The target is a PASTA domain-containing protein from Actinomycetota.

Target sequence: MKFNQLRRSKGWIVLLATIIGLSYGGYTFVHRAVTTQVYVTNCGILDYKPTALLKYCADAGVRIDKIEWRTWSADGATGEGLYQINDCTPTCVAGKPHFADVEIILSKGKSIEGKKALTYISIKTKDGTNLPLSNSHSDEWPMELAG

Starting minibinder, 68 residues: SKELRKLIRQYRTEISKMQAALKAEAKAAKKSPGKAIQFAKFFRFQGPQLKKMQRKLKRLEAELKRLQ

Here is the predicted structure of the unmutated complex.
Amino acid sequence: MKFNQLRRSKGWIVLLATIIGLSYGGYTFVHRAVTTQVYVTNCGILDYKPTALLKYCADAGVRIDKIEWRTWSADGATGEGLYQINDCTPTCVAGKPHFADVEIILSKGKSIEGKKALTYISIKTKDGTNLPLSNSHSDEWPMELAG
Amino acid sequence: SKELRKLIRQYRTEISKMQAALKAEAKAAKKSPGKAIQFAKFFRFQGPQLKKMQRKLKRLEAELKRLQ
């Protein structure tokens, strides 16, 4: 006969604990998702979904412009952009630019300044032809100052 | 710390290179008046980047001073 009373009392406690647990779990999940934003290192600066990236920070001779991102996460990012290379001879102003449409992949996430940042880039031409002034249809490099 | 000093040196080096490149590009644009538009495009991109890097260097230097 005591089980009905104990079950009602324990049922109330279990119900309250369940509500508290689900509320806390839901709160922590949403809070974690909102606060774990991903960046890319762009010459030592943490940028969110930038529309341009440089290969070399001191020289705009190799860059990607007009970037449109399709995916953006801690595991990596994918997108498309306009690759530009200039021989910068004798200077980038005097040099002639060459262009290609490229697919972009960012990878190798690290913690930088307490934030998640992608630190590596890979590109390839969308049509499979060589990148301008290159013997390859692809290129990859670690982002400078990603430290 | 040793790591912080290394990073500060890297930023100083890159900032110096960017400043030199801007000066060289400005000089080249004077020699070729048709290149002024190309210099404006170069500066529009590189100028803001230089300013951001200078601000970050200042923060790194302040942090190093606090650790001493």
């Amino acid at each position: 006969m005591k089980f009905n009373q104990l079950r009602r009392s324990k049922g109330w406690i279990v119900l309250l604990a369940t509500i508290i647990g689900l509320s806390y779990g839901g709160y922590t999940f949403v809070h974690r998702a909102v606060t774990t934003q991903v960046y890319v290192t762009n010459c030592g600066i943490l940028d969110y979904k930038p529309t341009a990236l440089l290969k070399y920070c001191a020289d705009a001779g190799v860059r990607i412009d007009k970037i449109e991102w399709r995916t953006w996460s801690a595991d990596g990012a994918t997108g498309e952009g306009l690759y530009q290379i200039n021989d910068c001879t004798p200077t980038c102003v005097a040099g002639k630019p060459h262009f290609a449409d490229v697919e972009i992949i960012l990878s190798k996430g690290k913690s930088i300044e307490g934030k998640k940042a992608l630190t590596y880039i890979s590109i390839k031409t969308k049509d499979g032809t060589n990148l301008p002034l290159s013997n390859s249809h692809s290129d990859e490099w670690p982002m400078e100052l990603a430290g | 710390s040793k790591e912080l000093r290394k990073l500060i040196r890297q930023y100083r080096t890159e900032i110096s290179k960017m400043q030199a490149a801007l000066k060289a590009e400005a000089k080249a644009a004077k020699k070729s008046p048709g290149k002024a538009i190309q210099f404006a495009k170069f500066f529009r991109f590189q100028g803001p980047q230089l300013k951001k890097m200078q601000r970050k260097l200042k923060r790194l230097e302040a942090e190093l001073k606090r650790l001493q």

All structures and binding effects described here are computed predictions, not laboratory measurements.

## Step 1: Y11F and F45I

Q: Binder Tyr11 hydrogen-bonds to the target's Gly44 backbone and touches its Leu145, while binder Phe45 rests on target Ala52 and Leu54. What do Y11F and F45I do?

A: The variant ranks far better than the start and becomes the reference, the design that further swaps build on. Phe11 lies against target Gly44 and Leu145 without the hydrogen bond, and binder Ile45 meets target Leu54, Arg63 and Asp65. Binder Arg44 also gains a salt bridge to that aspartate. Trimmer nonpolar side chains may seat the helices better, though neither swap can be credited alone.

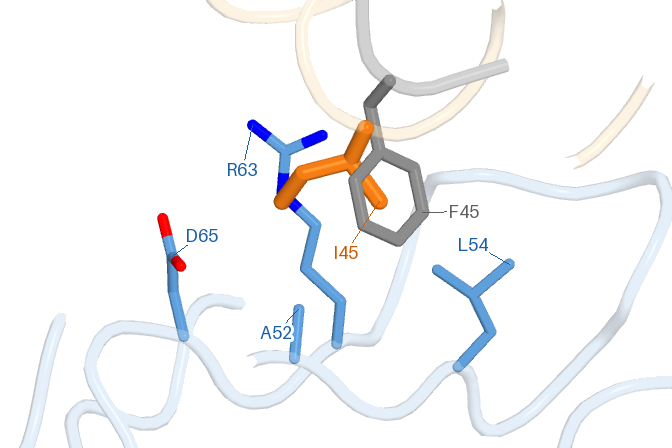
F45I, with the old side chain in gray, the new one in orange, and target Ala52, Leu54, Arg63 and Asp65 in blue. Here and below, any dashes link polar atoms that lie close in one sampled model; the text follows the consensus of the predictions, so the two can differ.

## Step 2: K35R and R44W

Q: On the binder's second helix, Lys35 touches target Val93 and Arg44 pairs with target Asp65. How do K35R and R44W fare?

A: Predicted binding is far weaker. Arg35 shifts to target Ala94, and Trp44 finds no lasting partner. Tryptophan has no charge to offer an aspartate, so the lost salt bridge is a likely contributor.

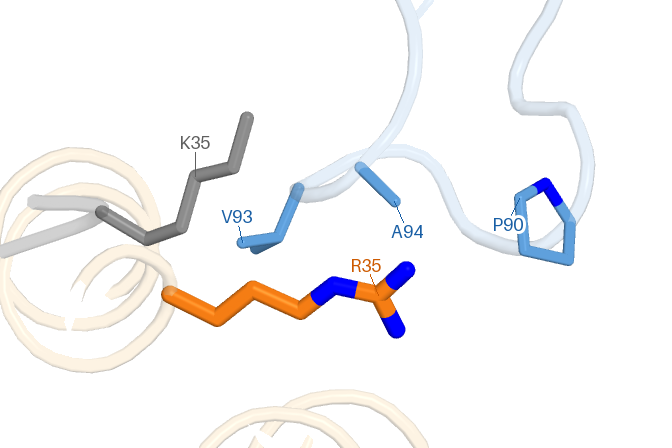
K35R beside target Pro90, Val93 and Ala94.

## Step 3: K41D and I45V

Q: Binder Lys41 has a backbone hydrogen bond with target Arg63, and binder Ile45 contacts target Leu54, Arg63 and Asp65. What comes of K41D with I45V?

A: The ranking is about the same, and the reference stays. Asp41 forms a salt bridge with target Arg63 but sits near the negative Asp65, while the shorter Val45 keeps only the Arg63 contact. Gains and losses may cancel.

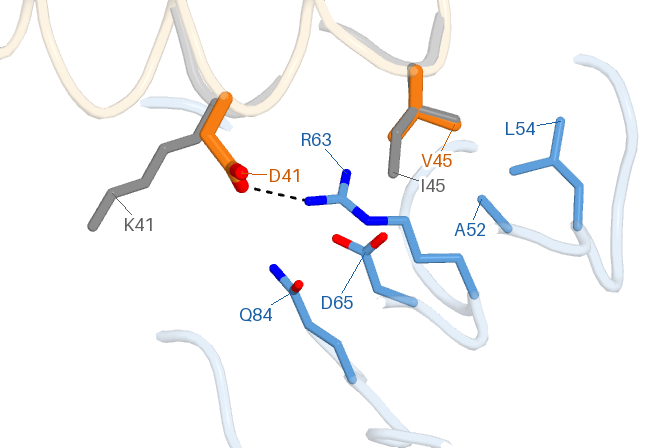
I45V and K41D with target Ala52, Leu54, Arg63 and Asp65.

## Step 4: E25T and F42D

Q: Binder Glu25 lies along the target's Thr91 to Val93 loop, hydrogen-bonding to its backbone, and binder Phe42 touches target Ala60 and Cys92. What happens with E25T and F42D?

A: Predicted binding is essentially unchanged, and neither swap is kept. Thr25 lets go of the loop, as do binder Ala28, Gln38 and Phe39. Asp42 still touches target Ala60 and adds a salt bridge to Arg63, which perhaps compensates.

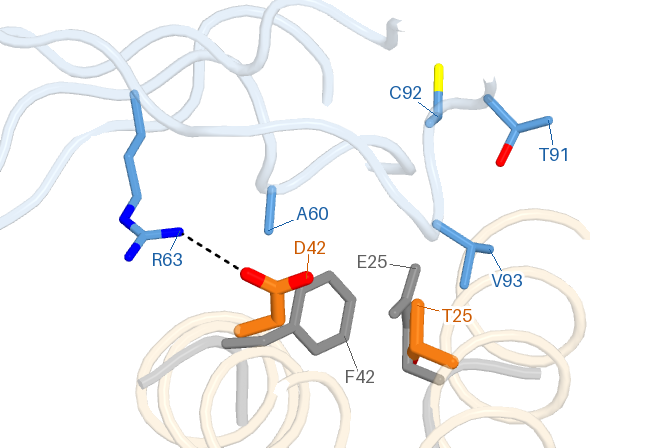
F42D and E25T near target Ala60, Arg63, Thr91, Cys92 and Val93.

## Step 5: E14F and A28Y

Q: Binder Glu14 touches target Leu145, close to the like-charged Glu144, and binder Ala28 meets target Thr91. What do two aromatic swaps, E14F and A28Y, bring?

A: The variant underperforms the reference in silico. Phe14 reaches target Cys57, Glu144 and Leu145, and Tyr28 reaches target Val93 and Ala94. Other contacts disappear, including binder Arg44's salt bridge, so fitting the rings may disturb the rest of the interface.

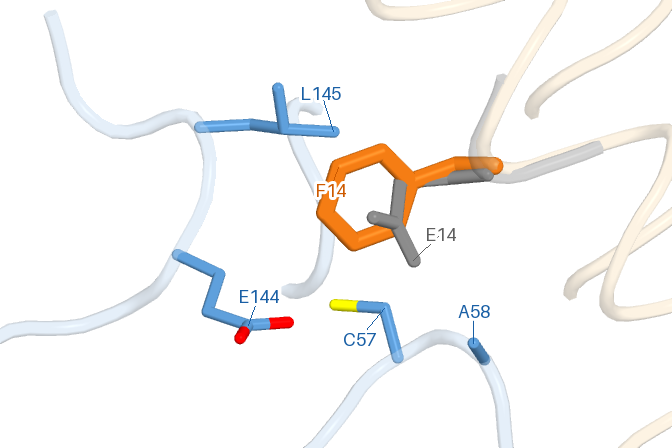
E14F among target Cys57, Ala58, Glu144 and Leu145.

## Step 6: A28N and I45K

Q: Binder Ala28 sits against target Thr91, and binder Ile45 against target Leu54, Arg63 and Asp65. What if both turn polar, through A28N and I45K?

A: This design ranks far worse. It cannot be placed reliably on the target, so there are no new contacts to read. One possibility is that lysine suits neither the target's nonpolar Leu54 nor its positive Arg63.

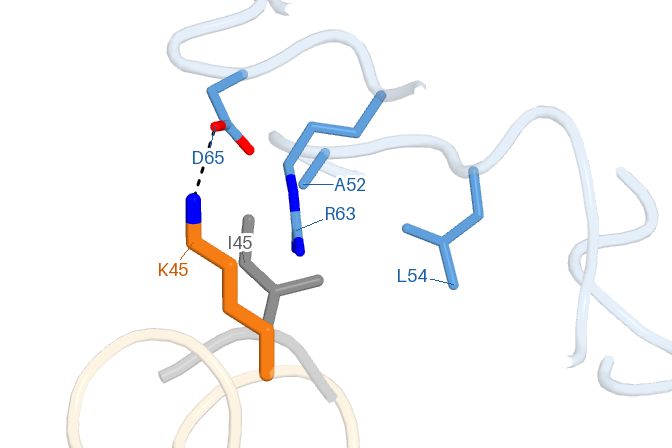
I45K with target Ala52, Leu54, Arg63 and Asp65.

## Step 7: A28I and Q49E

Q: Binder Gln49 hydrogen-bonds to the target's Asn42 backbone and touches its Cys43 and Leu54, while binder Ala28 contacts target Thr91. How does the design respond to A28I and Q49E?

A: It is predicted to bind far more weakly, and no dependable bound arrangement emerges. Glutamate lacks glutamine's hydrogen-bond donor and would put a charge beside nonpolar residues, though the added bulk at binder position 28 could also matter.

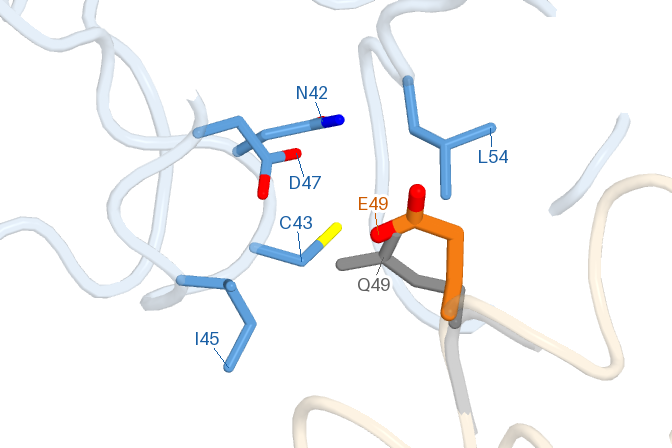
Q49E laid onto the reference's pose, with target Asn42, Cys43, Ile45, Asp47 and Leu54.

## Step 8: I45Y and K52F

Q: The binder's Ile45 touches target Leu54, Arg63 and Asp65. Binder Lys52 leans on the target's own Ile45 and forms a salt bridge with its Asp47. Where do I45Y and K52F lead?

A: Predicted binding is weaker. The binder adopts a different pose, with Tyr45 on target Pro97 and Phe52 on target Ala52 and Leu54. The original placement may not accommodate two rings and the loss of a charge pair.

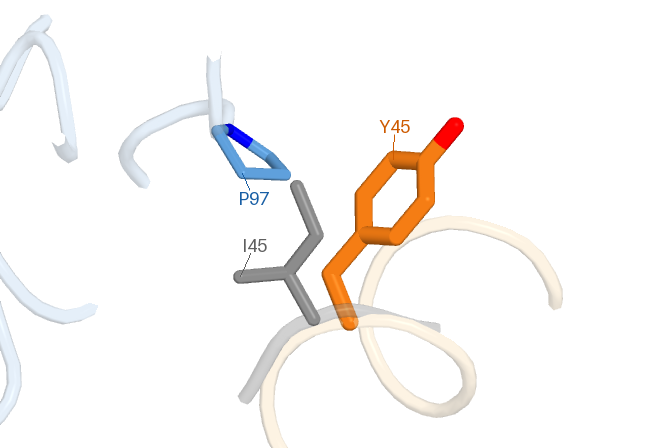
I45Y beside target Pro97, with the old binder laid onto the new pose.

## Step 9: K17E and I45K

Q: Binder Lys17 rests on target Ala58, and binder Ile45 spans target Leu54, Arg63 and Asp65. What does I45K do when paired with K17E?

A: The pair underperforms by a wide margin in silico. Glu17 only grazes target Ala58, Lys45 lies against the positive target Arg63, and binder Arg44 loses its salt bridge. Charge repulsion would fit both Lys45 variants, although each carries a second swap.

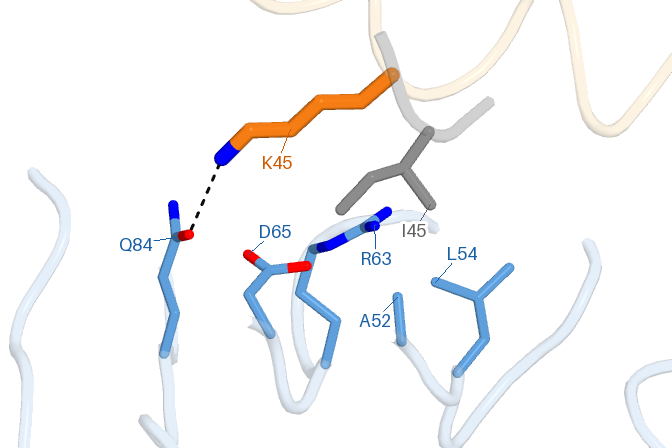
I45K near target Leu54, Arg63, Asp65 and Gln84.

## Step 10: F11S and F42L

Q: Binder Phe11 covers target Gly44 and Leu145, and binder Phe42 meets target Ala60 and Cys92. What follows when F11S and F42L remove both rings?

A: The result ranks far worse. Leu42 contacts target Cys92 and Val93 and has a backbone hydrogen bond with Arg63, but Ser11 merely brushes target Gly147. Binder Glu14, Lys17 and Met18 each lose a contact too, suggesting that a large side chain at position 11 steadies the first helix.

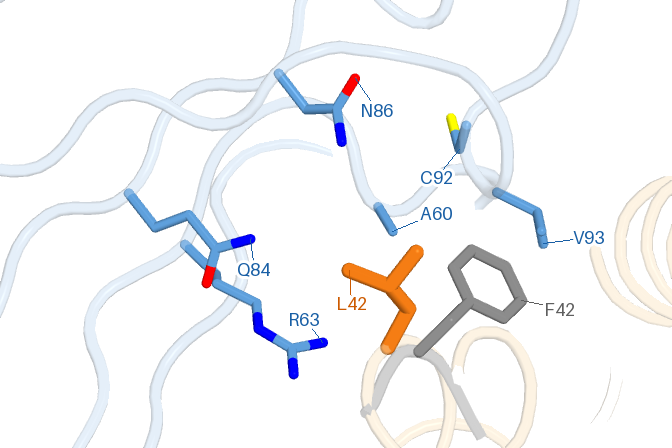
F42L among target Ala60, Arg63, Cys92 and Val93.

## Step 11: Q10R and E25K

Q: Binder Gln10 touches target Leu145, and binder Glu25 holds the target's Thr91 to Val93 loop. What is the effect of adding positive charge with Q10R and E25K?

A: The variant is predicted to bind worse. Arg10 keeps the Leu145 contact, but Lys25 hardly reaches the loop, and binder Ala28, Lys35 and Phe39 lose contacts there. Unlike in step 4, no new salt bridge appears, which may leave that loss uncompensated.

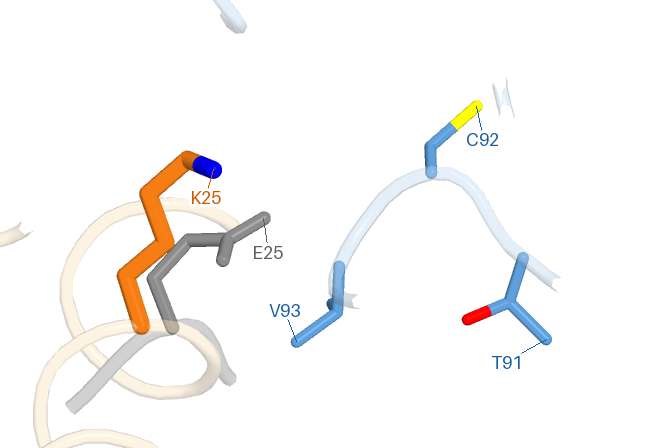
E25K beside target Thr91, Cys92 and Val93.

## Step 12: F39H and R44Y

Q: Binder Phe39 sits on target Val93, while binder Arg44 bridges to target Asp65. How do F39H and R44Y compare with the reference?

A: They rank far worse. His39 still meets target Val93, but Tyr44 makes no consistent contact, and binder Ile45 slips off target Leu54. As in step 2, an aromatic ring seems a poor substitute for the charge pair.

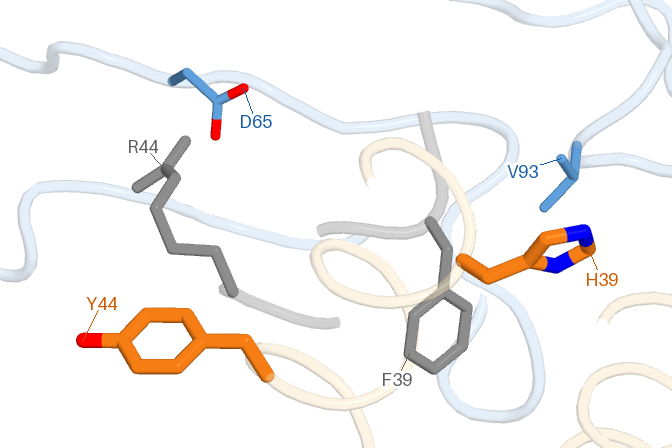
F39H and R44Y with target Asp65 and Val93.

## Step 13: K41D and Q49M

Q: Binder Lys41 shares a backbone hydrogen bond with target Arg63. Binder Gln49 bonds to the target's Asn42 backbone and touches its Cys43 and Leu54. What about K41D together with Q49M?

A: This variant is predicted to bind more tightly and becomes the reference. Asp41 pairs with target Arg63, still near Asp65, and Met49 settles against target Asn42 and Cys43. A flexible nonpolar chain may suit that patch better than an amide. The level result with K41D in step 3 hints at a role for Met49, but I45V clouds the comparison.

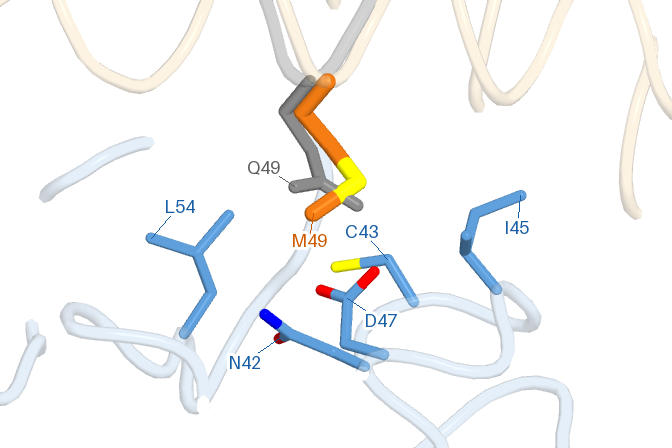
Q49M among target Asn42, Cys43, Ile45 and Leu54.

## Step 14: D41E and M53L

Q: Binder Asp41 pairs with target Arg63 near Asp65, and binder Met53 touches target Ile45. What do the conservative swaps D41E and M53L change?

A: Predicted binding is weaker than for the new reference. Both residues keep their partners, although binder Gln10 leaves target Leu145 and binder Met49 leaves target Asn42. The contacts offer no clear explanation.

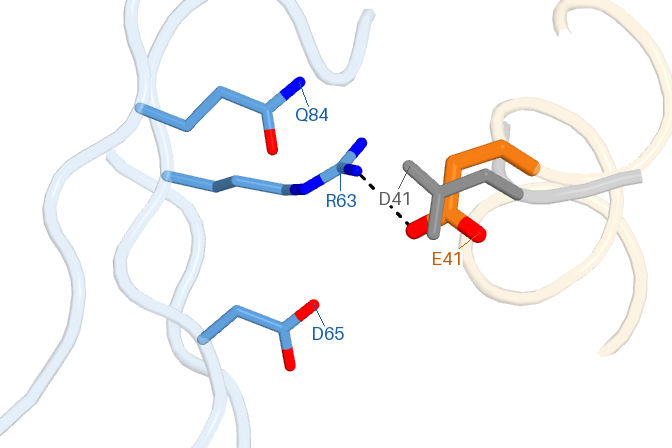
D41E near target Arg63, Asp65 and Gln84.

## Step 15: E14A and K56Q

Q: Binder Glu14 touches target Leu145 near Glu144. Binder Lys56 bonds to the target's Gly44 backbone, lies on its Ile45 and pairs with its Glu113. How do E14A and K56Q play out?

A: The design ranks worse. Ala14 only skims target Leu145 and Ala146, and Gln56 retains just the contact with target Ile45. Losing lysine's salt bridge and hydrogen bond plausibly outweighs any relief of repulsion at binder position 14.

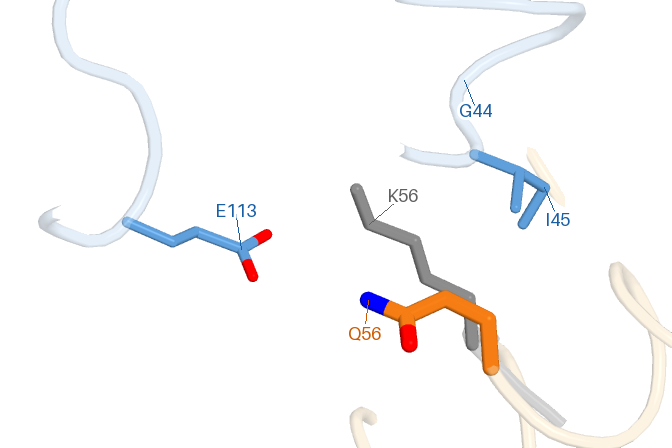
K56Q with target Gly44, Ile45 and Glu113.

## Step 16: A24H and Q46Y

Q: Binder Ala24 scarcely reaches target Thr91, while binder Gln46 hydrogen-bonds to the target's Cys57 backbone and touches its Ala60. What results from A24H and Q46Y?

A: The variant underperforms in silico. His24 meets target Thr91, and Tyr46 contacts target Leu54 and Ala60, bonding to the latter's backbone. The Cys57 bond is gone and binder Ile45 loses target Leu54, so tyrosine may be crowding out its neighbor.

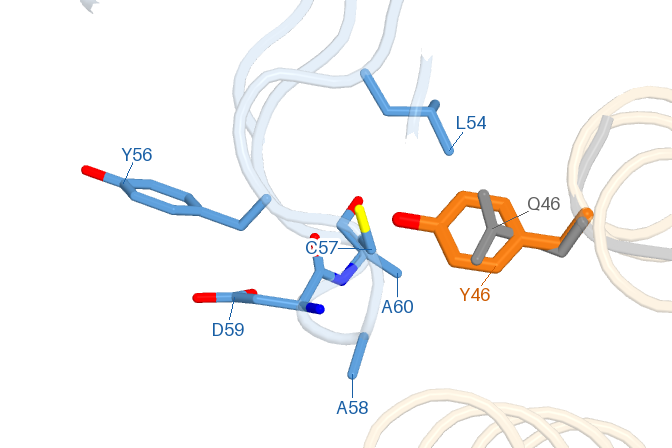
Q46Y beside target Leu54, Cys57 and Ala60.

## Step 17: R44E and K52I

Q: Binder Arg44 pairs with target Asp65 while lying near the positive Arg63, and binder Lys52 rests on target Ile45. What do R44E and K52I do?

A: Predicted binding is far weaker, and the binder's placement is too uncertain to interpret. Glutamate would put a negative charge opposite target Asp65, a plausible cause, though K52I may share responsibility.

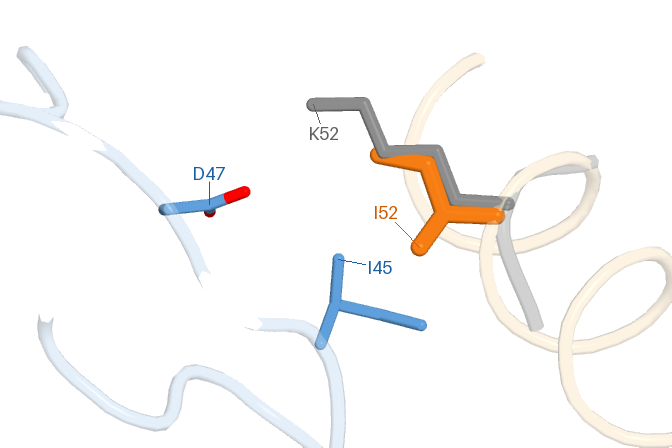
K52I laid onto the reference's pose, with target Ile45 and Asp47.

## Step 18: E25R and F42I

Q: Binder Glu25 hydrogen-bonds to the target's Thr91 to Val93 loop, and binder Phe42 contacts target Ala60 and Cys92. How do E25R and F42I fare?

A: The pair outperforms the reference in silico, and both swaps are kept. Arg25 forms a salt bridge with target Asp59, which Lys25 did not do in step 11, and Ile42 stays on target Ala60. Some packing on the loop is lost, but binder Lys35 and Gln38 gain hydrogen bonds to the target backbone from Val93 to Gly95. These polar links may explain the gain, though the two swaps cannot be separated.

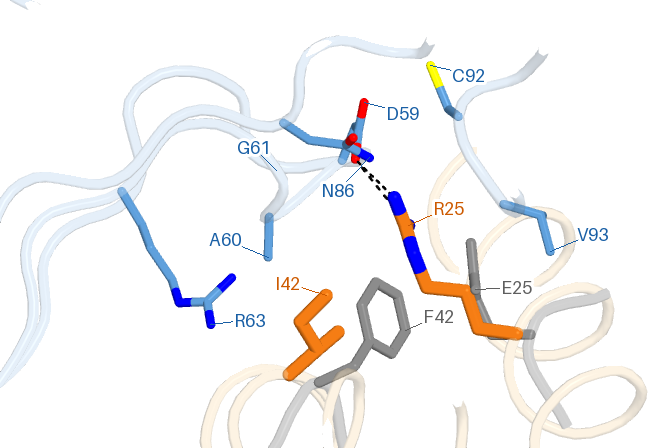
E25R and F42I with target Asp59, Ala60, Arg63, Cys92 and Val93.

## What this target wants

The best design overall comes from step 18. It carries Y11F, E25R, K41D, F42I, F45I and Q49M, ranks far better than the start, and has a confidently predicted interface.

Final sequence: SKELRKLIRQFRTEISKMQAALKARAKAAKKSPGKAIQFADIFRIQGPMLKKMQRKLKRLEAELKRLQ

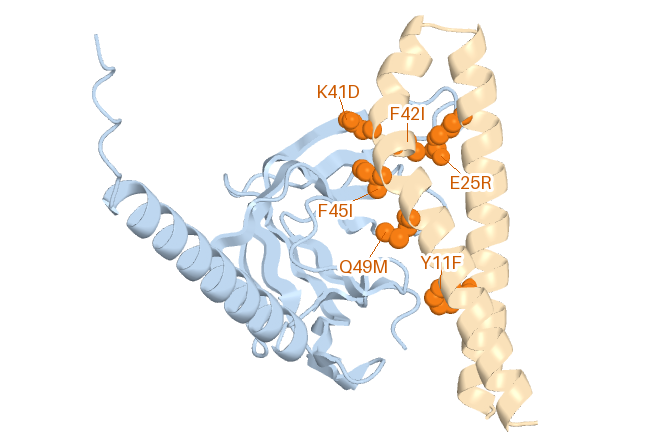
The final complex, with the target in pale blue, the binder in pale orange and the side chains that differ from the start as orange spheres.

Because the swaps come in pairs, the preferences at single positions are inferences. The predictions favor nonpolar contacts along both binder helices. On the first, Phe11 covers target Gly44 and Leu145, and Met18 meets target Cys57 and Ala58. On the second, medium-sized side chains fit: Ile42 on target Ala60, Ile45 on target Ala52 and Leu54, and Met49 and Met53 on target Cys43 and Ile45.

Around these, the predictions favor positive binder residues that reach the target's acids: Arg25 to Asp59, Arg44 to Asp65 and Lys56 to Glu113. Binder Lys35, Gln38, Gln46 and Lys56 add hydrogen bonds to the target backbone. The case for binder Asp41 is less certain, since its salt bridge to target Arg63 is not seen in the final model.

The predictions disfavor designs that replace binder Arg44 with an aromatic or acidic residue, put lysine or tyrosine at position 45, place glutamate at 49, or shrink position 11 to serine. They also argue against adding rings just to gain contact, since those variants lose existing interactions and rank worse.